Student: The target is an enamine/imine deaminase from Streptomyces.

Target sequence: MNGTRHLIGSGSPLEPEIGFSRAVRVGPYVAVAGTAPIGDDGATVGPGDVHAQTVRCLDIAERALEAAGASLDDVVRTRIMLTDVTTWREAARAHGERFASVRPVTTFVEVSRFIDPAWLVEVEVDAVLP

Starting minibinder: GLRPVMYYQYQYEYDDGSTVTVSLPAFVKDDGETVELGDIEIESSPDVSEEDVKEVFEEAAEVGKKAALALAR

Predicted structure:
Amino acid sequence: MNGTRHLIGSGSPLEPEIGFSRAVRVGPYVAVAGTAPIGDDGATVGPGDVHAQTVRCLDIAERALEAAGASLDDVVRTRIMLTDVTTWREAARAHGERFASVRPVTTFVEVSRFIDPAWLVEVEVDAVLP
Amino acid sequence: GLRPVMYYQYQYEYDDGSTVTVSLPAFVKDDGETVELGDIEIESSPDVSEEDVKEVFEEAAEVGKKAALALAR
Repeated sequence: MNGTRHLIGSGSPLEPEIGFSRAVRVGPYVAVAGTAPIGDDGATVGPGDVHAQTVRCLDIAERALEAAGASLDDVVRTRIMLTDVTTWREAARAHGERFASVRPVTTFVEVSRFIDPAWLVEVEVDAVLP
Repeated sequence: GLRPVMYYQYQYEYDDGSTVTVSLPAFVKDDGETVELGDIEIESSPDVSEEDVKEVFEEAAEVGKKAALALAR
């Protein structure tokens, strides 16, 4: 029996210091870290716009899944964390655009705040490869 | 130039609990299609053969390049 473990990171010194990865794959299981709506320039995408921020989070998560050899079709769980849960339908619209046929188990939940106050949403994603 | 896209670690664990771990930084050239690996670090349990270490290294390098291309898109 072999066991493989893949850690996908950005190279940030915070990753080994704190002990985290962007994504981890163990056999067929992939977990993607809580993903914030950060643009390529480091600024928040879609300030004030829950739908745009959710789209960005899912785009980032998709790339991390692909780096681990998975795709959005393999997703079994999403967790959508919001600073204002009354905006859940905005996030749900973005979620539906990606997952209408995949239909993962899903949570929408309110959190007090994220590390950056401009982030209105973060997304966690789990996938299982066939 | 080269820009960093990923830090990748691949660990293989044998049935007896021994391991080989390969850690590699990955960069993409300006063309967006060519991946270069930086200084690769390998850590193995003492009783793993050189042939097995080489096999894990080659798998890690191949998989890591594919992962880096996916992140670079």

All structures and binding effects here are computed predictions, not measurements.

In the first trial, does Q9H/Y12H/D15S in the binder do anything to binding at all?

Tutor: Yes, it weakens predicted binding, so the starting design remains our baseline. H9 keeps the backbone hydrogen bond and packing that Q9 has with target L7. However, H12 only grazes target T4, where Y12 rests, and S15 loses the faint contact of D15 with target M1 and N2. No single mutation can be blamed.

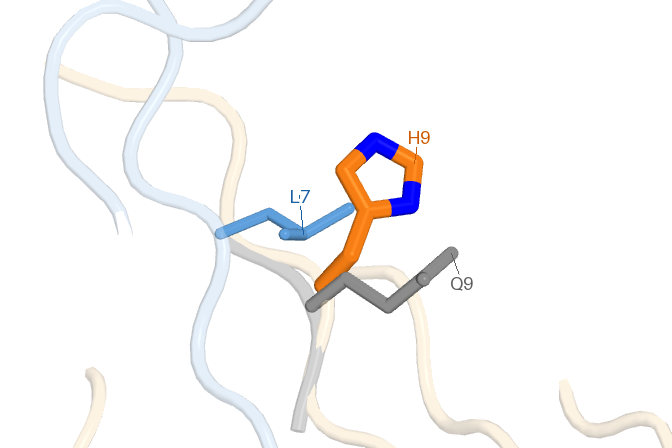
Q9H beside target L7, with the old side chain gray, the new one orange and the target blue. Here and below, any dashes link polar atoms that lie close in one sampled model; the text goes by what most predictions agree on, which may be fewer bonds.

Student: Does Q11N/L71V/R73N improve binding, or is it a liability?

Tutor: It's predicted to be a serious liability. In the baseline, the backbone of Q11 bonds to target R5, L71 lies against target R63 and A67, and R73 forms a salt bridge with target E66. The mutant cannot be placed reliably on the target, so its contacts are unknown, though asparagine lacks the charge for that bridge.

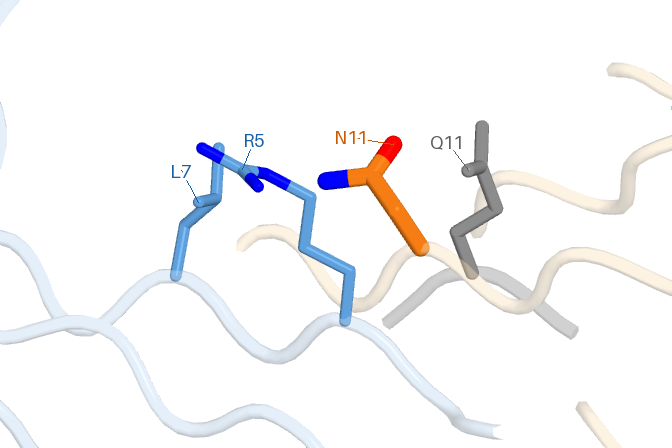
Q11N with target R5 and L7.

Student: Does Y8N/V63Y disrupt the binder's association with the target?

Tutor: Yes, modelled association is badly disrupted, with no dependable bound structure. Y8, on the binder's first strand, hydrogen-bonds to target H6 and packs against it and I8, while V63, on the helix, just brushes that histidine. Losing one ring or crowding in another could be responsible.

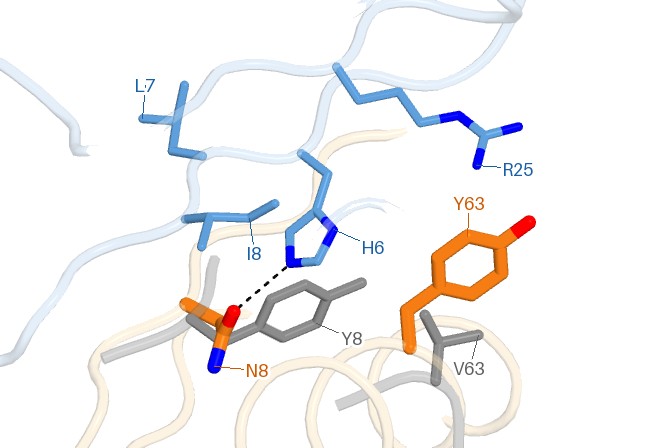
Y8N/V63Y with target H6, L7, I8 and R25.

Student: Does P4F have any effect on binding?

Tutor: Not really, it's predicted to be neutral and isn't kept. P4, early in the first strand, has no lasting contact with the target, whereas F4 reaches target loop residues S10 and G11. An added contact need not bring a gain.

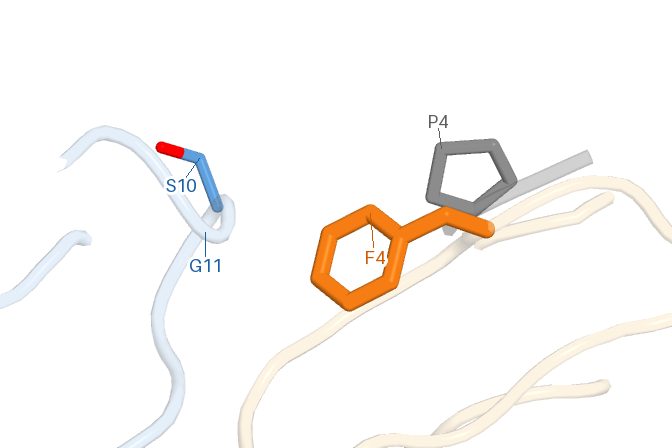
P4F with target S10 and G11.

Student: Is Y7D/Y8R/A67R an improvement or a liability?

Tutor: A major liability in the prediction, which finds no trustworthy docked arrangement. In the baseline, Y7 pairs its backbone with target G9, Y8 covers target H6 and I8, and binder A67 meets the target's own A67. Charges probably suit these largely nonpolar contacts poorly, but their effects can't be separated.

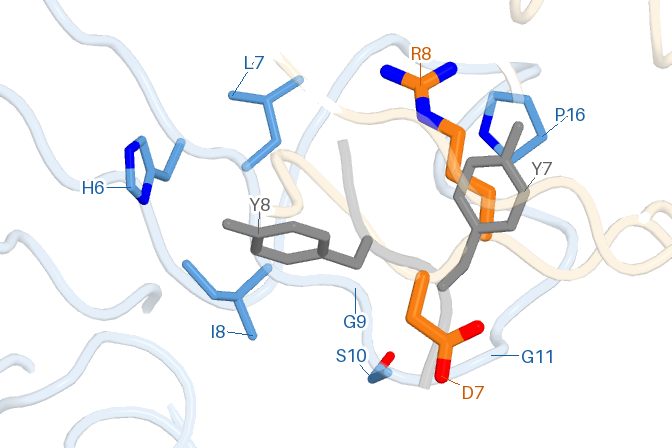
Y7D/Y8R with target H6 through G11 and P16.

Student: Does A67V disrupt association?

Tutor: Yes, predicted association is severely disrupted. Binder A67 sits directly against target A67, helix to helix, and with valine no convincing complex emerges. The likely reason is space: a site that fits a methyl group may not take a branched side chain, and valine also favors helices less.

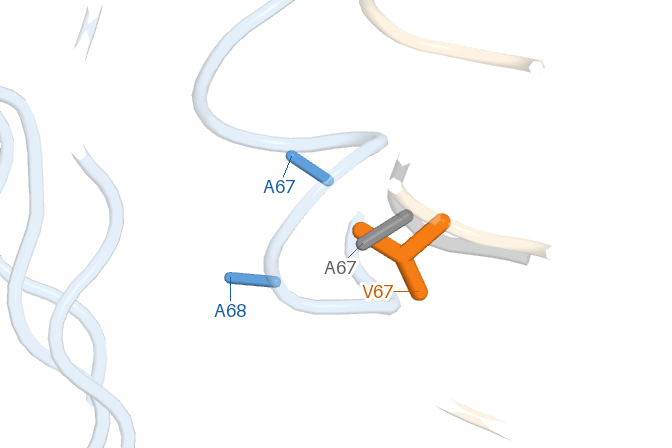
Binder A67V with target A67 and A68.

Student: Does Q9V do anything to binding?

Tutor: Yes, it's expected to weaken it. V9 retains both the backbone bond and the packing of Q9 with target L7, so the contacts don't explain the loss. Valine's general liking for strands is evidently not enough here.

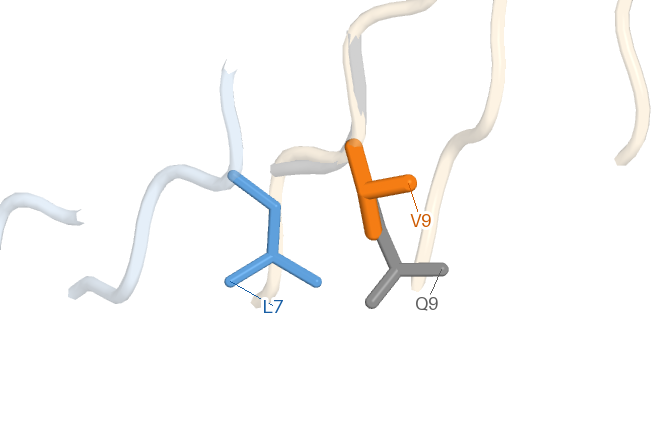
Q9V with target L7.

Student: Does P4F/V63F improve binding, or is it a liability?

Tutor: It improves predicted binding and becomes the baseline. F4 again lies on target S10 and G11, and F63 packs against target H6, which valine hardly reaches. Since P4F alone is neutral, V63F appears to make the difference, at least alongside F4. Its larger ring plausibly spans the gap from the binder's helix to the histidine.

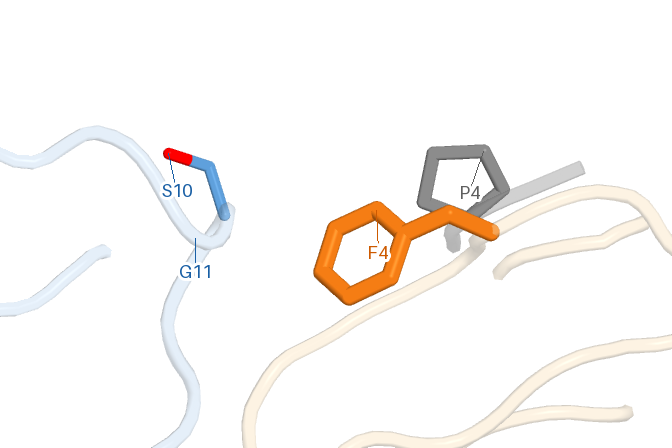
P4F with target S10 and G11.

Student: Does Y12K disrupt the binder's association with the target?

Tutor: No, modelled association is promoted, and K12 joins the baseline. Before the change, Y12 hydrogen-bonds to target N2 and rests on N2 and T4; lysine keeps only the packing with N2. Elsewhere, binder M6 gains target G9 while F4 leaves target S10. These shifts don't clearly account for the gain.

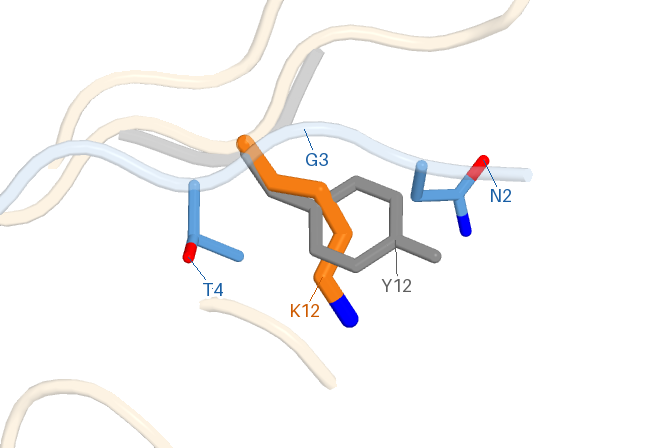
Y12K with target N2, G3 and T4.

Student: Does Q11E/F27Y change binding at all?

Tutor: Not really, the prediction is about the same, so the baseline stands. E11 keeps the backbone bond to target R5 but forms no salt bridge, despite their opposite charges. Binder position 27, on the second strand, makes no stable target contact with either ring. F4 regains target S10, while M6 loses target G9 and Y8 loses target I8.

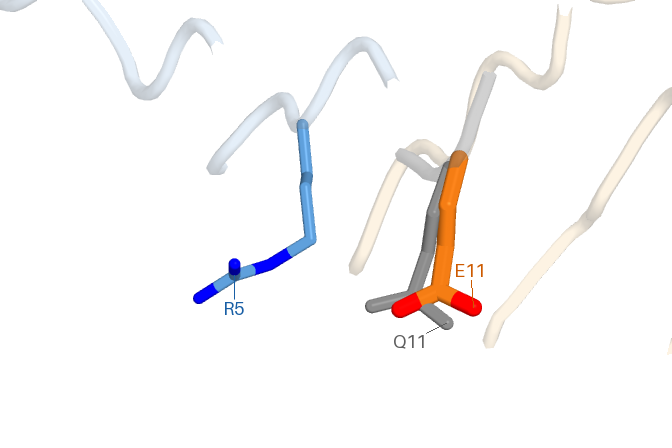
Q11E with target R5.

Student: Is F63E a help to binding or a liability?

Tutor: It's a large predicted liability. The ring of F63 lies against target H6, whereas glutamate finds no steady partner, and M6 also slips off target G9. This supports the idea that the site wants a broad nonpolar surface.

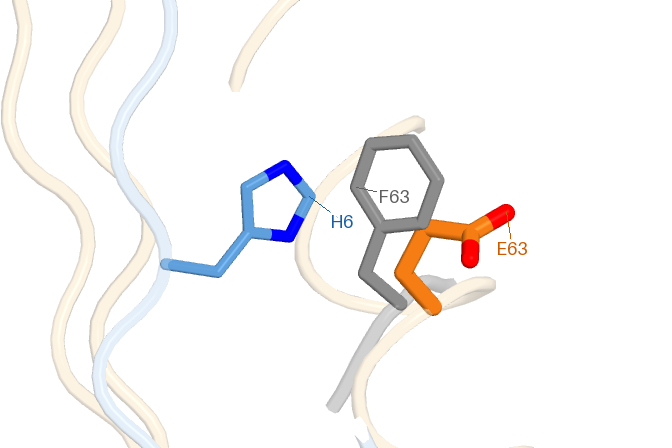
Binder F63E with target H6.

Student: Does Q9I/Q11E/K12Y disrupt association?

Tutor: Yes, computed association suffers. I9 and E11 preserve the backbone bonds to target L7 and R5, and Y12 leans on target T4 where K12 meets target N2. The trial undoes the favorable Y12K and puts a valine-like residue at position 9, so either could contribute.

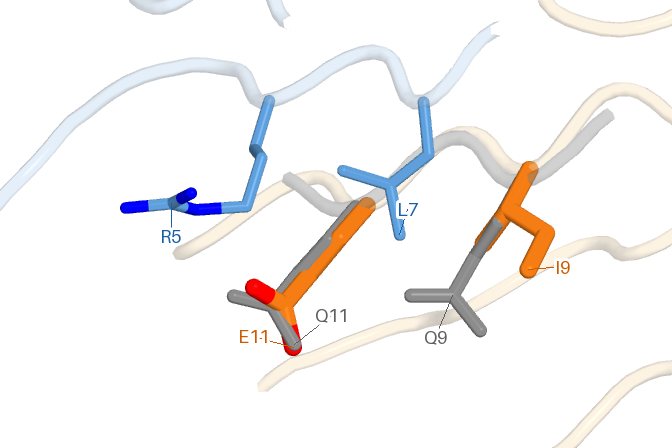
Q9I/Q11E with target R5 and L7.

Student: Does F4Q/A70E do anything to binding?

Tutor: Yes, it greatly weakens predicted binding. Q4 only skims target G11, where F4 packs. E70 still sits against target E66 and A67, as alanine does, but brings a negative charge close to that glutamate. Repulsion is a plausible cause, although the lost ring may matter too.

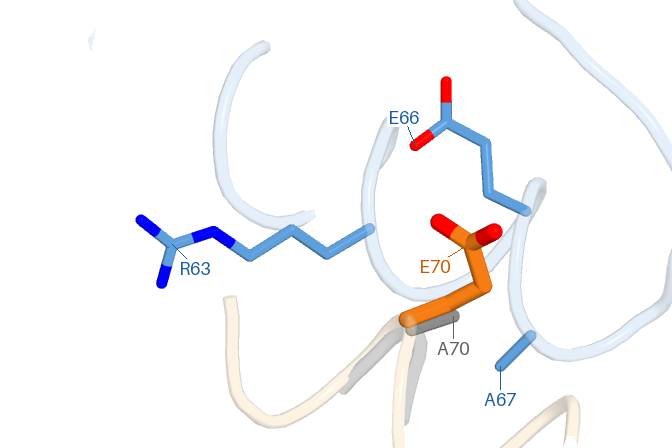
A70E with target R63, E66 and A67.

Student: Does Q11E/D47N/G64A improve binding, or is it a liability?

Tutor: It improves binding in the prediction, and all three mutations enter the baseline. E11 keeps the backbone bond to target R5, and binder positions 47 and 64 have no persistent target contact before or after. Other residues shift: F63 gains target A68, Y8 packs against target H6 and F4 regains target S10, while M6 and Y8 leave target I8 and M6 leaves target G9. Alanine in place of glycine may steady the helix beside F63, but no trial isolates it.

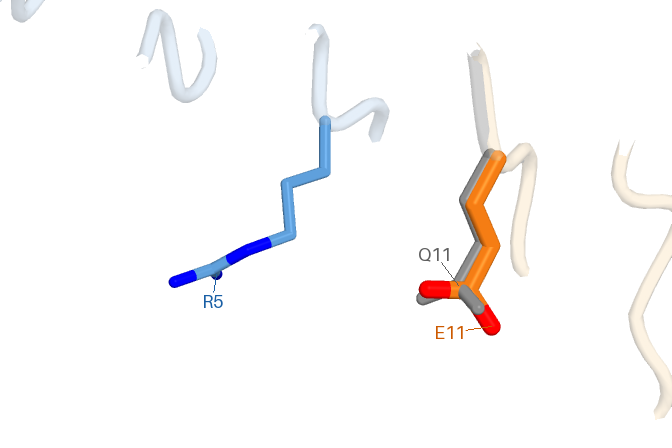
Q11E with target R5.

Student: Does Q9N/D15L disrupt the binder's association?

Tutor: Yes, association is predicted to weaken. N9 holds the same contacts with target L7, and L15, like aspartate, only brushes target M1 and N2. M6 and Y8 pick up contacts, but F4 loses target S10 and F63 loses target A68. The mutated sites themselves offer no clear explanation.

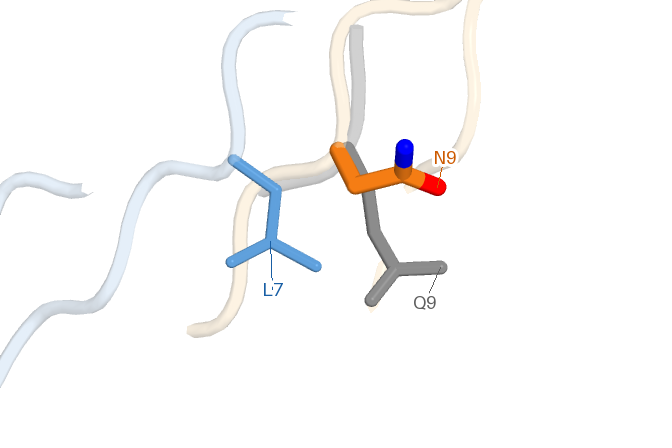
Q9N with target L7.

Student: Does E11M affect binding at all?

Tutor: Yes, it weakens modelled binding. Methionine keeps the backbone bond to target R5 and even adds packing there. Meanwhile Y8 shifts its packing from target H6 to I8, and F63 loses target A68. Those shifts, or the loss of a negative charge near the arginine, may outweigh the new contact.

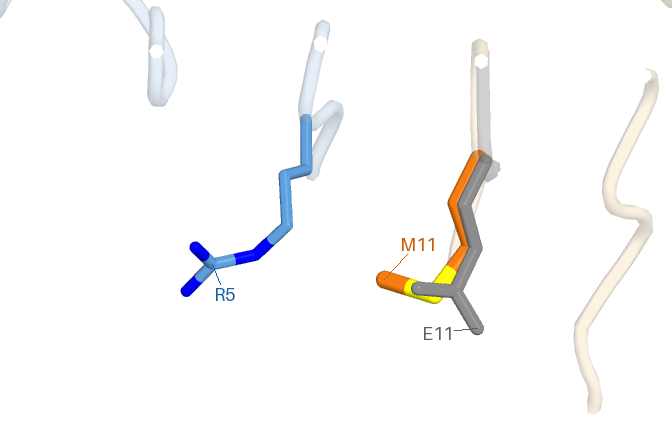
E11M with target R5.

Student: Is K12Y/E36Y/F63L an improvement or a liability?

Tutor: A severe liability, by prediction. L63 scarcely reaches target H6 and gives up target A68, both of which F63 covers. Y12 hydrogen-bonds to target N2 and packs against N2 and T4, where K12 in this baseline only grazes target G3 and T4. Binder position 36 has no steady target contact either way. Earlier trials make both F63L and K12Y suspects.

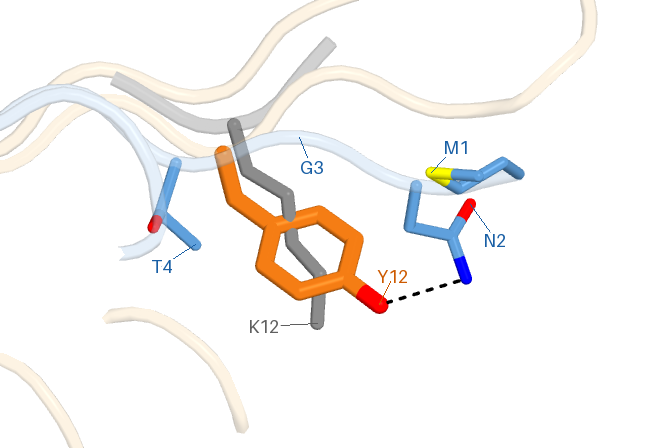
K12Y with target M1, N2, G3 and T4.

Student: Does L71V disrupt association with the target?

Tutor: Yes, predicted association is weaker, so leucine stays. L71 rests on target R63 and A67, and valine barely reaches them, probably because it is shorter. M6 and Y8 gain contact with target I8, but F4 loses target S10 and F63 loses target A68.

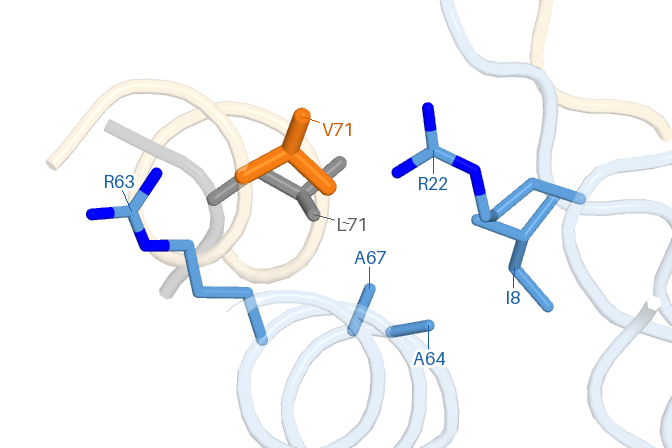
L71V with target I8, R22, R63, A64 and A67.

Student: Which design comes out best overall?

Tutor: The one carrying P4F/Q11E/Y12K/D47N/V63F/G64A. Its predicted binding is far better than the start's, and its interface is modelled with confidence.

Final sequence: GLRFVMYYQYEKEYDDGSTVTVSLPAFVKDDGETVELGDIEIESSPNVSEEDVKEVFEEAAEFAKKAALALAR

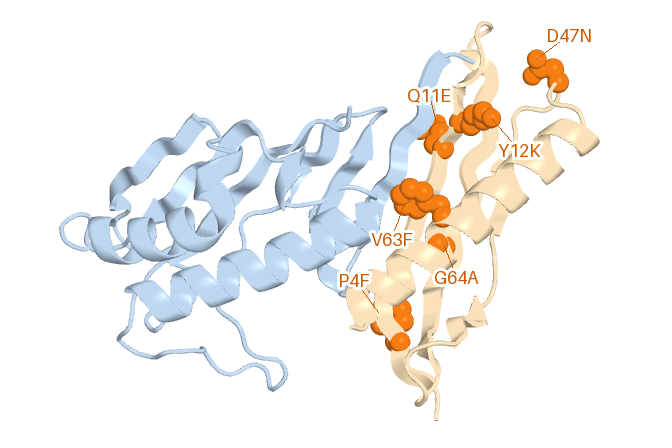
The final complex, with the target pale blue, the binder pale orange and the side chains that differ from the start as orange spheres.

Student: So what does this target want from a binder?

Tutor: The predictions favor a strand that pairs with the target's N-terminal strand, with binder Y7, Q9, E11 and E13 bonding through the backbone to target G9, L7, R5 and G3. Side chains still matter along it. Glutamine is preferred at 9, where every replacement tried belongs to a poorer design, glutamate beats methionine at 11, and lysine beats tyrosine at 12.

They also favor aromatic rings around target H6, supplied by binder Y8, Y10 and F63, with the clearest evidence for F63. Binder F4 covers target S10 and G11, though it adds no evident benefit alone.

Against the target's helix, the favored binder has small alanines at 67 and 70, a leucine at 71 long enough to reach target R63 and A67, and R73 pairing with target E66, despite also lying near target R63. The predictions argue against extra bulk at binder position 67, a shorter side chain at 71, giving up the ring at 63 and, less certainly, a negative charge at 70.